A nanobody against ribosomal protein L18e

The surface that this nanobody covered was a patchwork of loops, short strands and helices. Proline- and glycine-bearing loops lay among hydrophobic side chains, with a lysine, an aspartate and several polar groups offering partners for salt bridges and hydrogen bonds. It belonged to the 50S ribosomal protein L18e of a Nitrososphaeria archaeon. All the structures and binding outcomes described here were computed, and none was measured.

Target sequence: MQSGVRKMRRKMEKYRHLIRTVSRLSKEENFWEVIANNLQTPRRRRRVVNLYELNRLTSPNDRVIVLGKLLGTGVLKHPLTIVAFDFSSKSYQKVKSIGGTPIFLEDFIKTKPSISGFKIIG

Starting nanobody: QVQLVESGGGLVQAGGSLRLSCAASGSTFSIDTMGWYRQAPGKERELVAAISIEVGGTYYADSVKGRFTISRDNAKNTVYLQMNSLKPEDTAVYYCAADLKYTAKRYWGQGTQVTVSS

Predicted starting complex, target first:
Amino acid sequence: MQSGVRKMRRKMEKYRHLIRTVSRLSKEENFWEVIANNLQTPRRRRRVVNLYELNRLTSPNDRVIVLGKLLGTGVLKHPLTIVAFDFSSKSYQKVKSIGGTPIFLEDFIKTKPSISGFKIIG
Amino acid sequence: QVQLVESGGGLVQAGGSLRLSCAASGSTFSIDTMGWYRQAPGKERELVAAISIEVGGTYYADSVKGRFTISRDNAKNTVYLQMNSLKPEDTAVYYCAADLKYTAKRYWGQGTQVTVSS
């Protein structure tokens, strides 16, 4: 099993890569500038969003970007395409169980996607 | 890239049944969810049913719960929509959609007309 130090180092490398990539994209679209600013805010604590809040704020088939970690508290009653910095295991499974599509931001940015039509939450 | 082909639409009397099929081809390994949408004249396209390909989790709009069933063929990337107890309000063009695992891209079929007469 990986040690806590090795897991922490991989997380930090992933975070730095994410910031660099989003900052590069922000030069091309204003929306990516919003994301970059939120990732670079001098806060150690990431924003935390749960499923019942997400459920209230969205409609079926919405595409959303969660600026932070999605937790599995609550119930999601409709599918969403959700891009988030992180998901708890429970939130990931609950999104999948209702036909939704959970996507880590780091995977999403590799294809230089358009973000037109996305809601920002968090 | 993914291509989607719908079939099974048609004209049916209220109370009748239809079964829609959607076959996916191309880069189907990247598909996370498939679903059925419908669009009546003058209305926005709405999600009717969805199924997660790997997990099998399903969603149904309230207007079709208990009447429609989404399913998939384990051996193929084909999904079905069994529509029972059809009502005139179900009249619409029905579109198949596939959502990809990583890019939030959605692919659409060309649609199949369902007409329910009273």

Residues are numbered sequentially along each chain, not by an antibody scheme. In the starting design, the nanobody's CDR1 held target Lys96, Gly99 and Thr101 through Asp32 and Thr33. Its CDR2 rested on target Lys96 and on a patch around Pro79, while its framework residues Tyr37 and Leu47 met target Asn61. CDR3 reached target Asp107, Thr111, Phe118 and Asn61. Each candidate was made from the current lead, initially this design, and compared with it. All swaps were in the nanobody.

The first candidate combined Val55→Gly in CDR2 with Lys101→Pro in CDR3, and computed binding went down. The valine had packed against target Lys96, whereas the lysine had only grazed target Thr101, Pro102 and Ile103. The new complex could not be modelled reliably. Glycine removes a packing surface and proline constrains the backbone, so either swap could have been responsible.

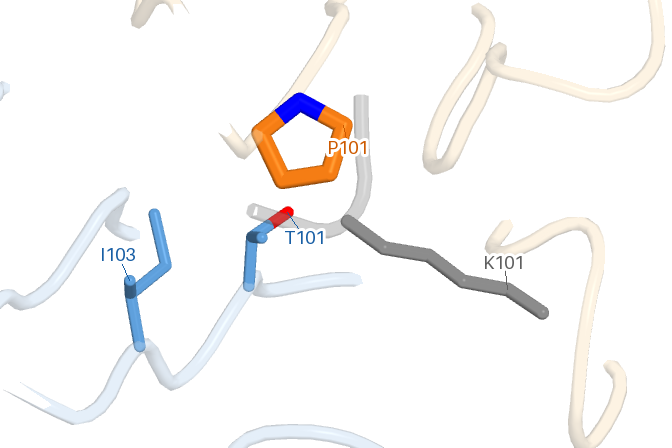
Lys101→Pro beside target Thr101 and Ile103, with the old side chain in gray, the new one in orange and target residues in blue. The close-ups each come from a single predicted structure, whose polar contacts are dashed; the description keeps to bonds found in a majority of the models.

With Gly57→Leu in CDR2 and Leu100→Ile in CDR3, predicted affinity was much lower. Both original residues had sat at the fringe of contact, the glycine by target Lys96, Ser97 and Gly99, and the leucine by target Thr101 and Ile103. No dependable binding arrangement emerged. A light contact need not mean spare room, and the glycine may have fitted because it had no side chain, although the pairing left the cause open.

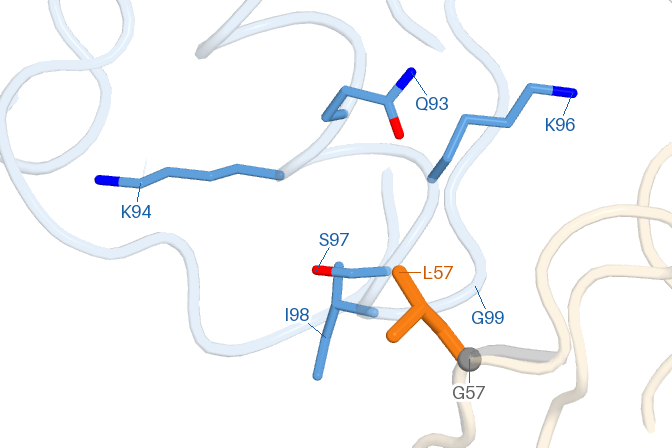
Gly57→Leu overlaid on the earlier pose, near target Lys96, Ser97, Ile98 and Gly99.

Pairing Gly57→Leu with Tyr59→Arg, both in CDR2, decreased predicted affinity sharply. The tyrosine had lain against target Pro60, His78, Pro79 and Ile98, a largely nonpolar patch well suited to an aromatic ring. Arginine offered it a flexible, charged chain instead. The nanobody's placement became uncertain, and the effects of the two swaps could not be separated.

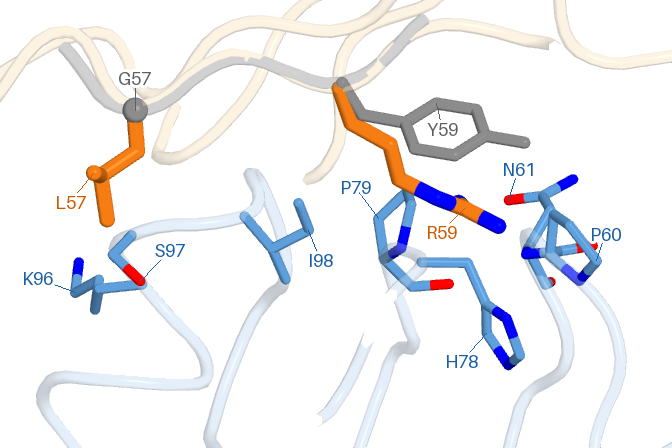
Tyr59→Arg and Gly57→Leu overlaid on the earlier pose, with target Pro60, His78, Pro79, Ser97 and Ile98.

Gly57→Arg was tested alone, and computed binding went down steeply. The glycine's light touch on the target's Lys96–Gly99 stretch gave way to a complex with no well-defined orientation. This swap isolated position 57, and suggested that it either lacked space for a large side chain or needed a backbone shape that glycine adopts easily.

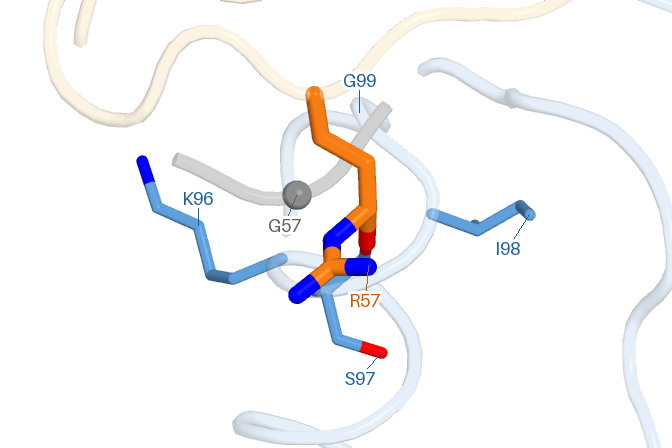
Gly57→Arg next to target Lys96, Ser97, Ile98 and Gly99.

The next candidate carried Tyr59→Ile, and its predicted affinity was far lower. Isoleucine kept the position hydrophobic, yet no trustworthy contacts replaced those of the ring with target Pro60, His78, Pro79 and Ile98. A compact, branched side chain probably could not span the patch as a flat ring had.

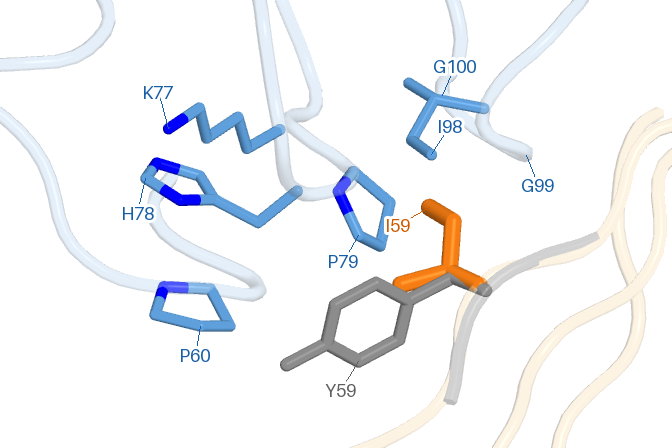
Tyr59→Ile overlaid on the earlier pose, among target Pro60, His78, Pro79 and Ile98.

Tyr59→Met brought a large decrease in predicted affinity. Methionine is longer and more adaptable than isoleucine, but the model again failed to settle on a complex. Reach and greasiness were apparently not enough. Aromatic faces stack well against proline rings, which may have been what the target's Pro60 and Pro79 called for.

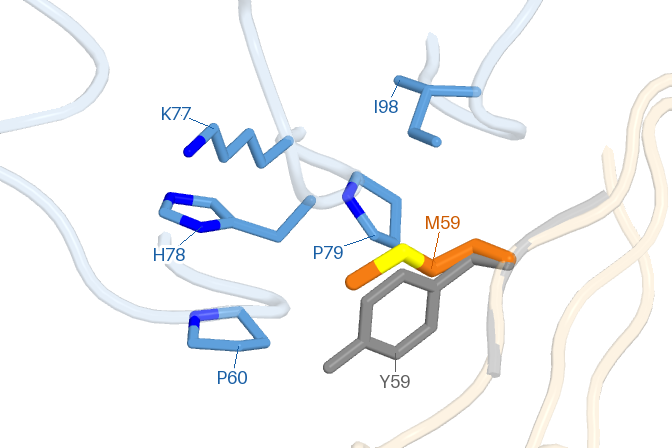
Tyr59→Met overlaid on the earlier pose, facing target Pro60, Lys77, His78, Pro79 and Ile98.

When Val55→Asp was joined by Lys101→Thr, computed binding went down a long way. Aspartate might in principle have paired with target Lys96, on which the valine had packed, but no convincing structure was obtained to show it. The threonine replaced a lysine only loosely in touch with the target's Thr101–Ile103 strand. Lost nonpolar packing, a disturbed CDR3 or both could have accounted for the result.

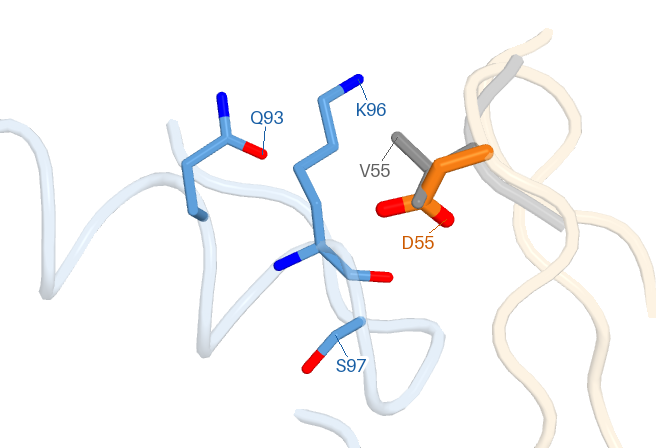
Val55→Asp overlaid on the earlier pose, near target Gln93, Lys96 and Ser97.

For Tyr59→Val, predicted affinity was much lower than the current lead's. Valine could cover little of the target surface from Pro60 across Pro79 to Ile98, and the binding geometry was left unresolved. Together with isoleucine and methionine, it suggested that aliphatic side chains were poor substitutes for this ring.

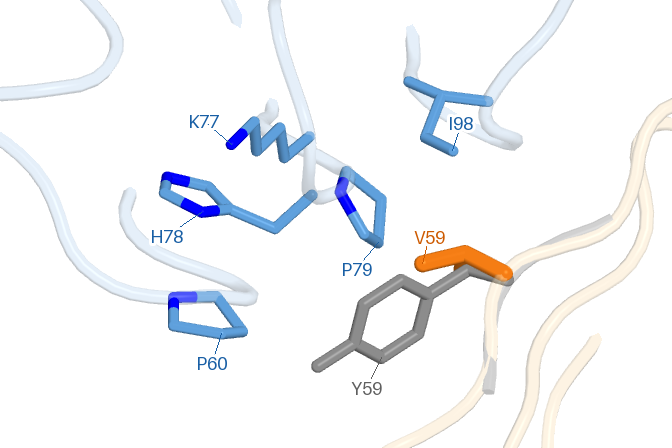
Tyr59→Val overlaid on the earlier pose, beside target Pro60, His78, Pro79 and Ile98.

Ser52→Trp, in CDR2, caused predicted affinity to decrease greatly. The serine had just brushed target Lys96 and Gly99, and with tryptophan the nanobody had no reliable position on the target. The indole was probably too bulky for a site so near the target's backbone.

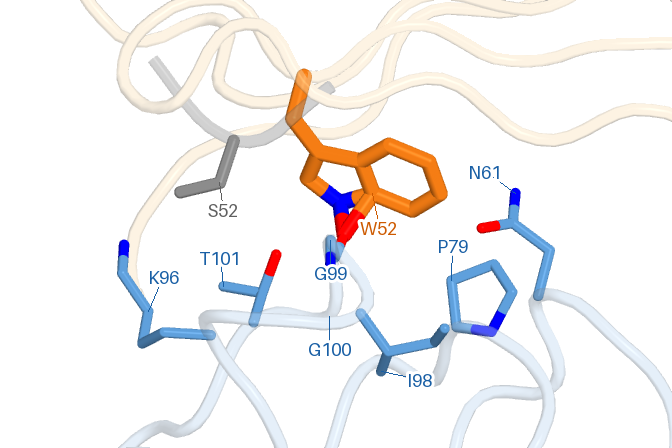
Ser52→Trp with target Lys96, Ile98, Gly99, Gly100 and Thr101.

With Tyr102→Leu in CDR3, computed binding went up, and this candidate became the current lead. Leucine packed on target Asp107 just as tyrosine had, so this site evidently did not require a ring. Elsewhere, nanobody Arg106 added packing against target Asn61. The smaller residue may have let CDR3 sit more comfortably, though the local contacts did not explain the gain.

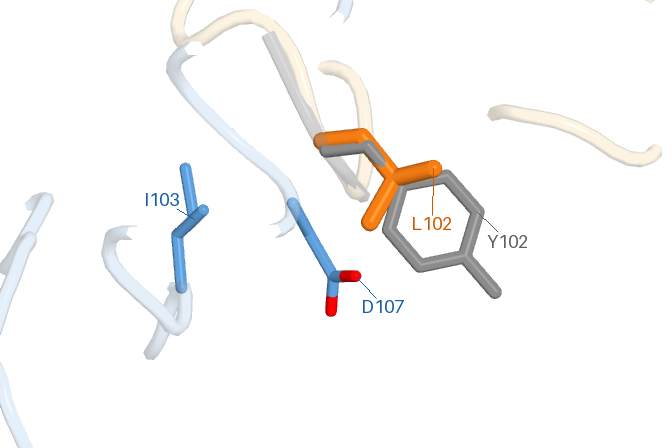
Tyr102→Leu beside target Ile103 and Asp107.

Ser52→Asn and Ala104→Gly were then made together, and predicted affinity increased. Where serine had barely reached, asparagine packed on target Lys96 and Gly99 and hydrogen-bonded to the backbone of target Gly100. A modest amide suits such a spot, since glycine leaves its backbone accessible. In CDR3, the alanine's packing on target Phe118 was lost, and the glycine only skimmed target Arg63, Thr81 and Ile103. The asparagine's contacts offered a plausible explanation, but neither swap was tested alone. Both were carried forward.

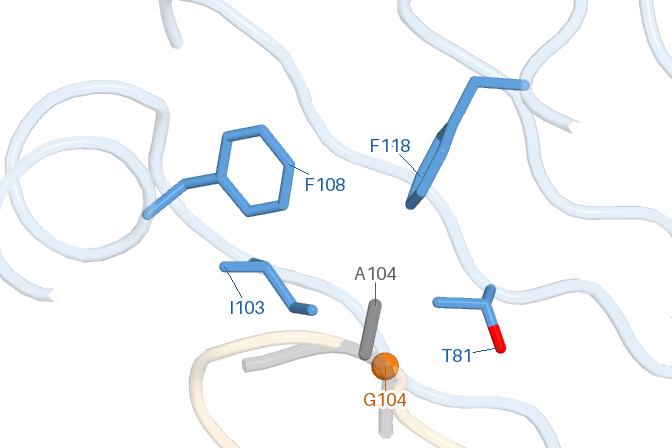
Ala104→Gly near target Thr81, Ile103, Phe108 and Phe118.

Tyr59→Arg, now by itself on the updated lead, sent computed binding down sharply. The tyrosine's contacts had by then come to include target Lys77 as well as Pro60, His78, Pro79 and Ile98, and arginine yielded no credible complex. A positive charge was presumably a poor match for a largely nonpolar patch bordered by a lysine.

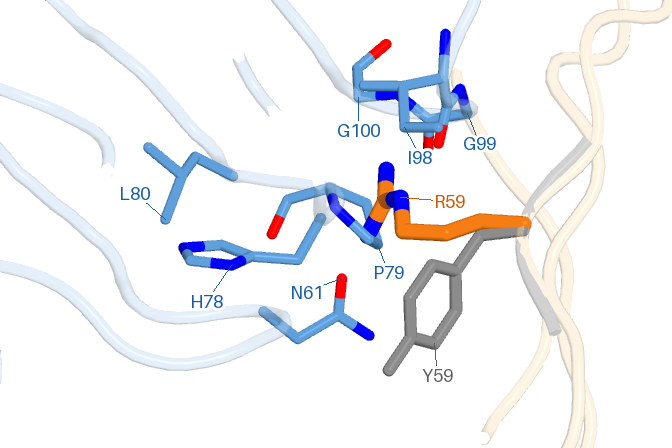
Tyr59→Arg overlaid on the earlier pose, with target Asn61, His78, Pro79 and Ile98.

Predicted affinity was lower for the candidate bearing Val55→Met and Arg106→Ser. Methionine still packed on target Lys96. In CDR3, however, the arginine had packed on target Asn61 and hydrogen-bonded to its backbone, whereas the short serine merely grazed target Arg63. Nanobody Gly104 gained a backbone hydrogen bond to that Arg63, but nanobody Glu54 lost a salt bridge to target Lys96, and nanobody Thr58 lost a backbone-to-backbone hydrogen bond with target Ser97. With losses in both loops, neither swap could be singled out.

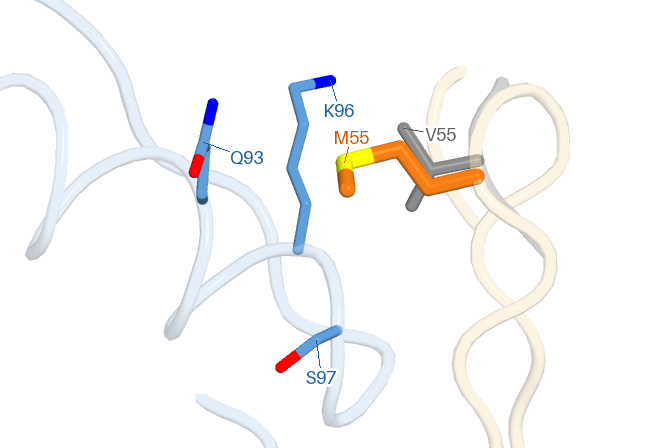
Val55→Met near target Gln93, Lys96 and Ser97.

The adjacent CDR2 swaps Thr58→Phe and Tyr59→Asn decreased predicted affinity heavily. The threonine had bonded through its backbone to target Ser97, and the tyrosine had covered the target patch around Pro79. The resulting model was too uncertain to assign new contacts. Removal of the tyrosine was the likelier cause, given the single swaps at 59, and a ring placed one residue earlier did not make up for it.

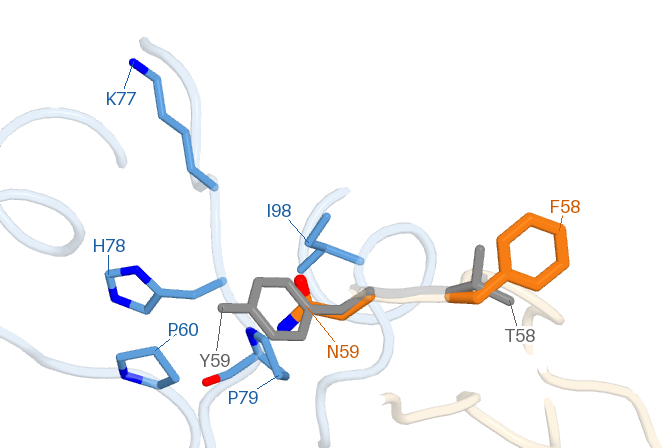
Tyr59→Asn and Thr58→Phe overlaid on the earlier pose, by target Pro60, Lys77, His78, Pro79 and Ile98.

Thr33→Ser in CDR1 and Thr103→Ser in CDR3 together gave higher predicted affinity, and both entered the current lead. Each removed a methyl group and kept a hydroxyl. Nanobody Ser33 preserved the hydrogen bond to target Thr101, and nanobody Ser103 still packed on target Thr111. The backbone bond between nanobody Thr58 and target Ser97 disappeared, so it seemed dispensable. Nothing in these contacts accounted for the improvement.

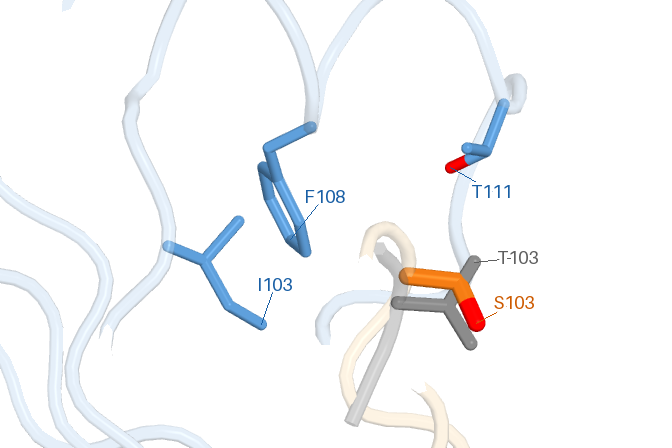
Thr103→Ser beside target Ile103, Phe108 and Thr111.

After Asn52→His and Glu54→Trp, both in CDR2, computed binding went down. Histidine kept the packing on target Lys96 but lost the asparagine's contact with Gly99 and its hydrogen bond to Gly100. Tryptophan made no lasting contact in place of the glutamate's salt bridge to target Lys96, and nanobody Asp32 lost its own bridge to that lysine. Trading well-placed polar groups for rings probably cost the affinity predicted for the lead, though each swap's share was unknown.

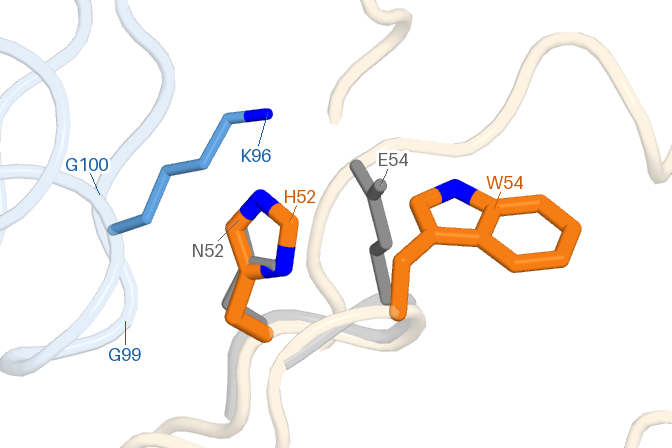
Asn52→His and Glu54→Trp facing target Lys96, Gly99 and Gly100.

Val55→Thr decreased predicted affinity. Threonine, nearly the same shape as valine, kept the packing on target Lys96 and added a hydrogen bond to its backbone. The contacts alone therefore did not explain the decline. The new bond may have failed to repay the cost of taking a hydroxyl out of water, with valine better matched to the lysine's hydrocarbon stem.

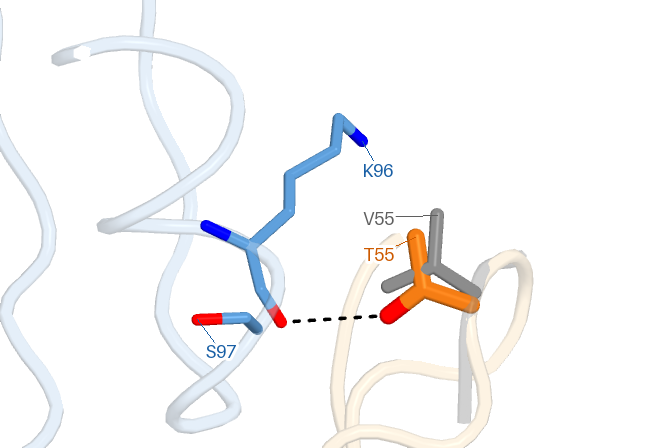
Val55→Thr against target Lys96 and Ser97.

With Asp32→Gly in CDR1, predicted affinity was higher, and the swap was kept. The aspartate had formed a salt bridge with target Lys96 and had both packed on and hydrogen-bonded to target Thr101, which glycine hardly touched. Meanwhile, nanobody Gly104 gained a backbone hydrogen bond to target Arg63. Because nanobody Glu54 also paired with Lys96, the aspartate may have been redundant, and its removal may have allowed the nanobody to settle differently.

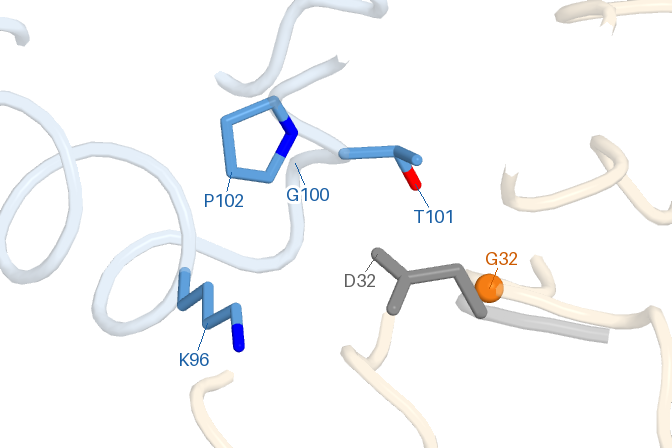
Asp32→Gly near target Lys96, Gly100, Thr101 and Pro102.

That candidate was the best overall, with a confidently modelled interface and far higher predicted affinity than the starting design. It carried Asp32→Gly, Thr33→Ser, Ser52→Asn, Tyr102→Leu, Thr103→Ser and Ala104→Gly.

Final nanobody: QVQLVESGGGLVQAGGSLRLSCAASGSTFSIGSMGWYRQAPGKERELVAAINIEVGGTYYADSVKGRFTISRDNAKNTVYLQMNSLKPEDTAVYYCAADLKLSGKRYWGQGTQVTVSS

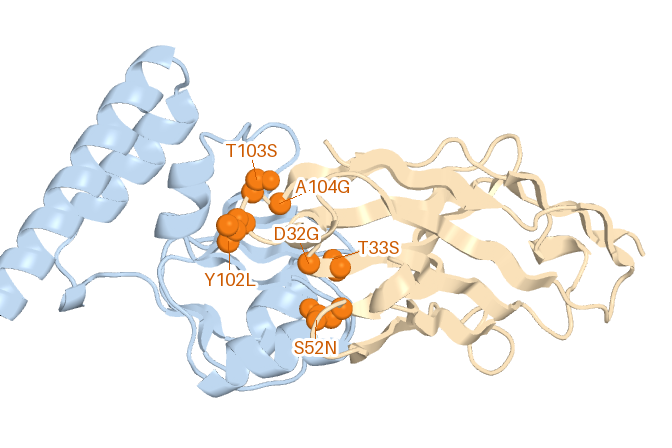
The whole final complex, with the target in pale blue, the nanobody in pale orange and side chains that differ from the start as orange spheres.

For this target, the predictions favored above all keeping nanobody Tyr59 on the patch formed by target Pro60, Lys77, His78, Pro79 and Ile98, with nanobody Leu47 and Ala50 also packing on Pro79. Around target Lys96, they favored a nonpolar valine at nanobody position 55, an acidic glutamate at 54 and an asparagine at 52 that reached the backbone of target Gly100. Hydrogen bonds completed the modelled interface, from nanobody Tyr37 and Arg106 to target Asn61, from nanobody Ser33 to target Thr101, and from nanobody Asp99 to target Thr81. Arg106 remained despite lying close to the like charge of target Arg63.

Elsewhere on the nanobody the predictions leaned toward smaller residues: glycine at 32 and leucine at 102, along with serine at 33 and 103 and glycine at 104, these three tested only in pairs of swaps. They argued against aliphatic or charged replacements for Tyr59, against bulk at 52 or 57, and against a hydroxyl at 55, even one that added a hydrogen bond.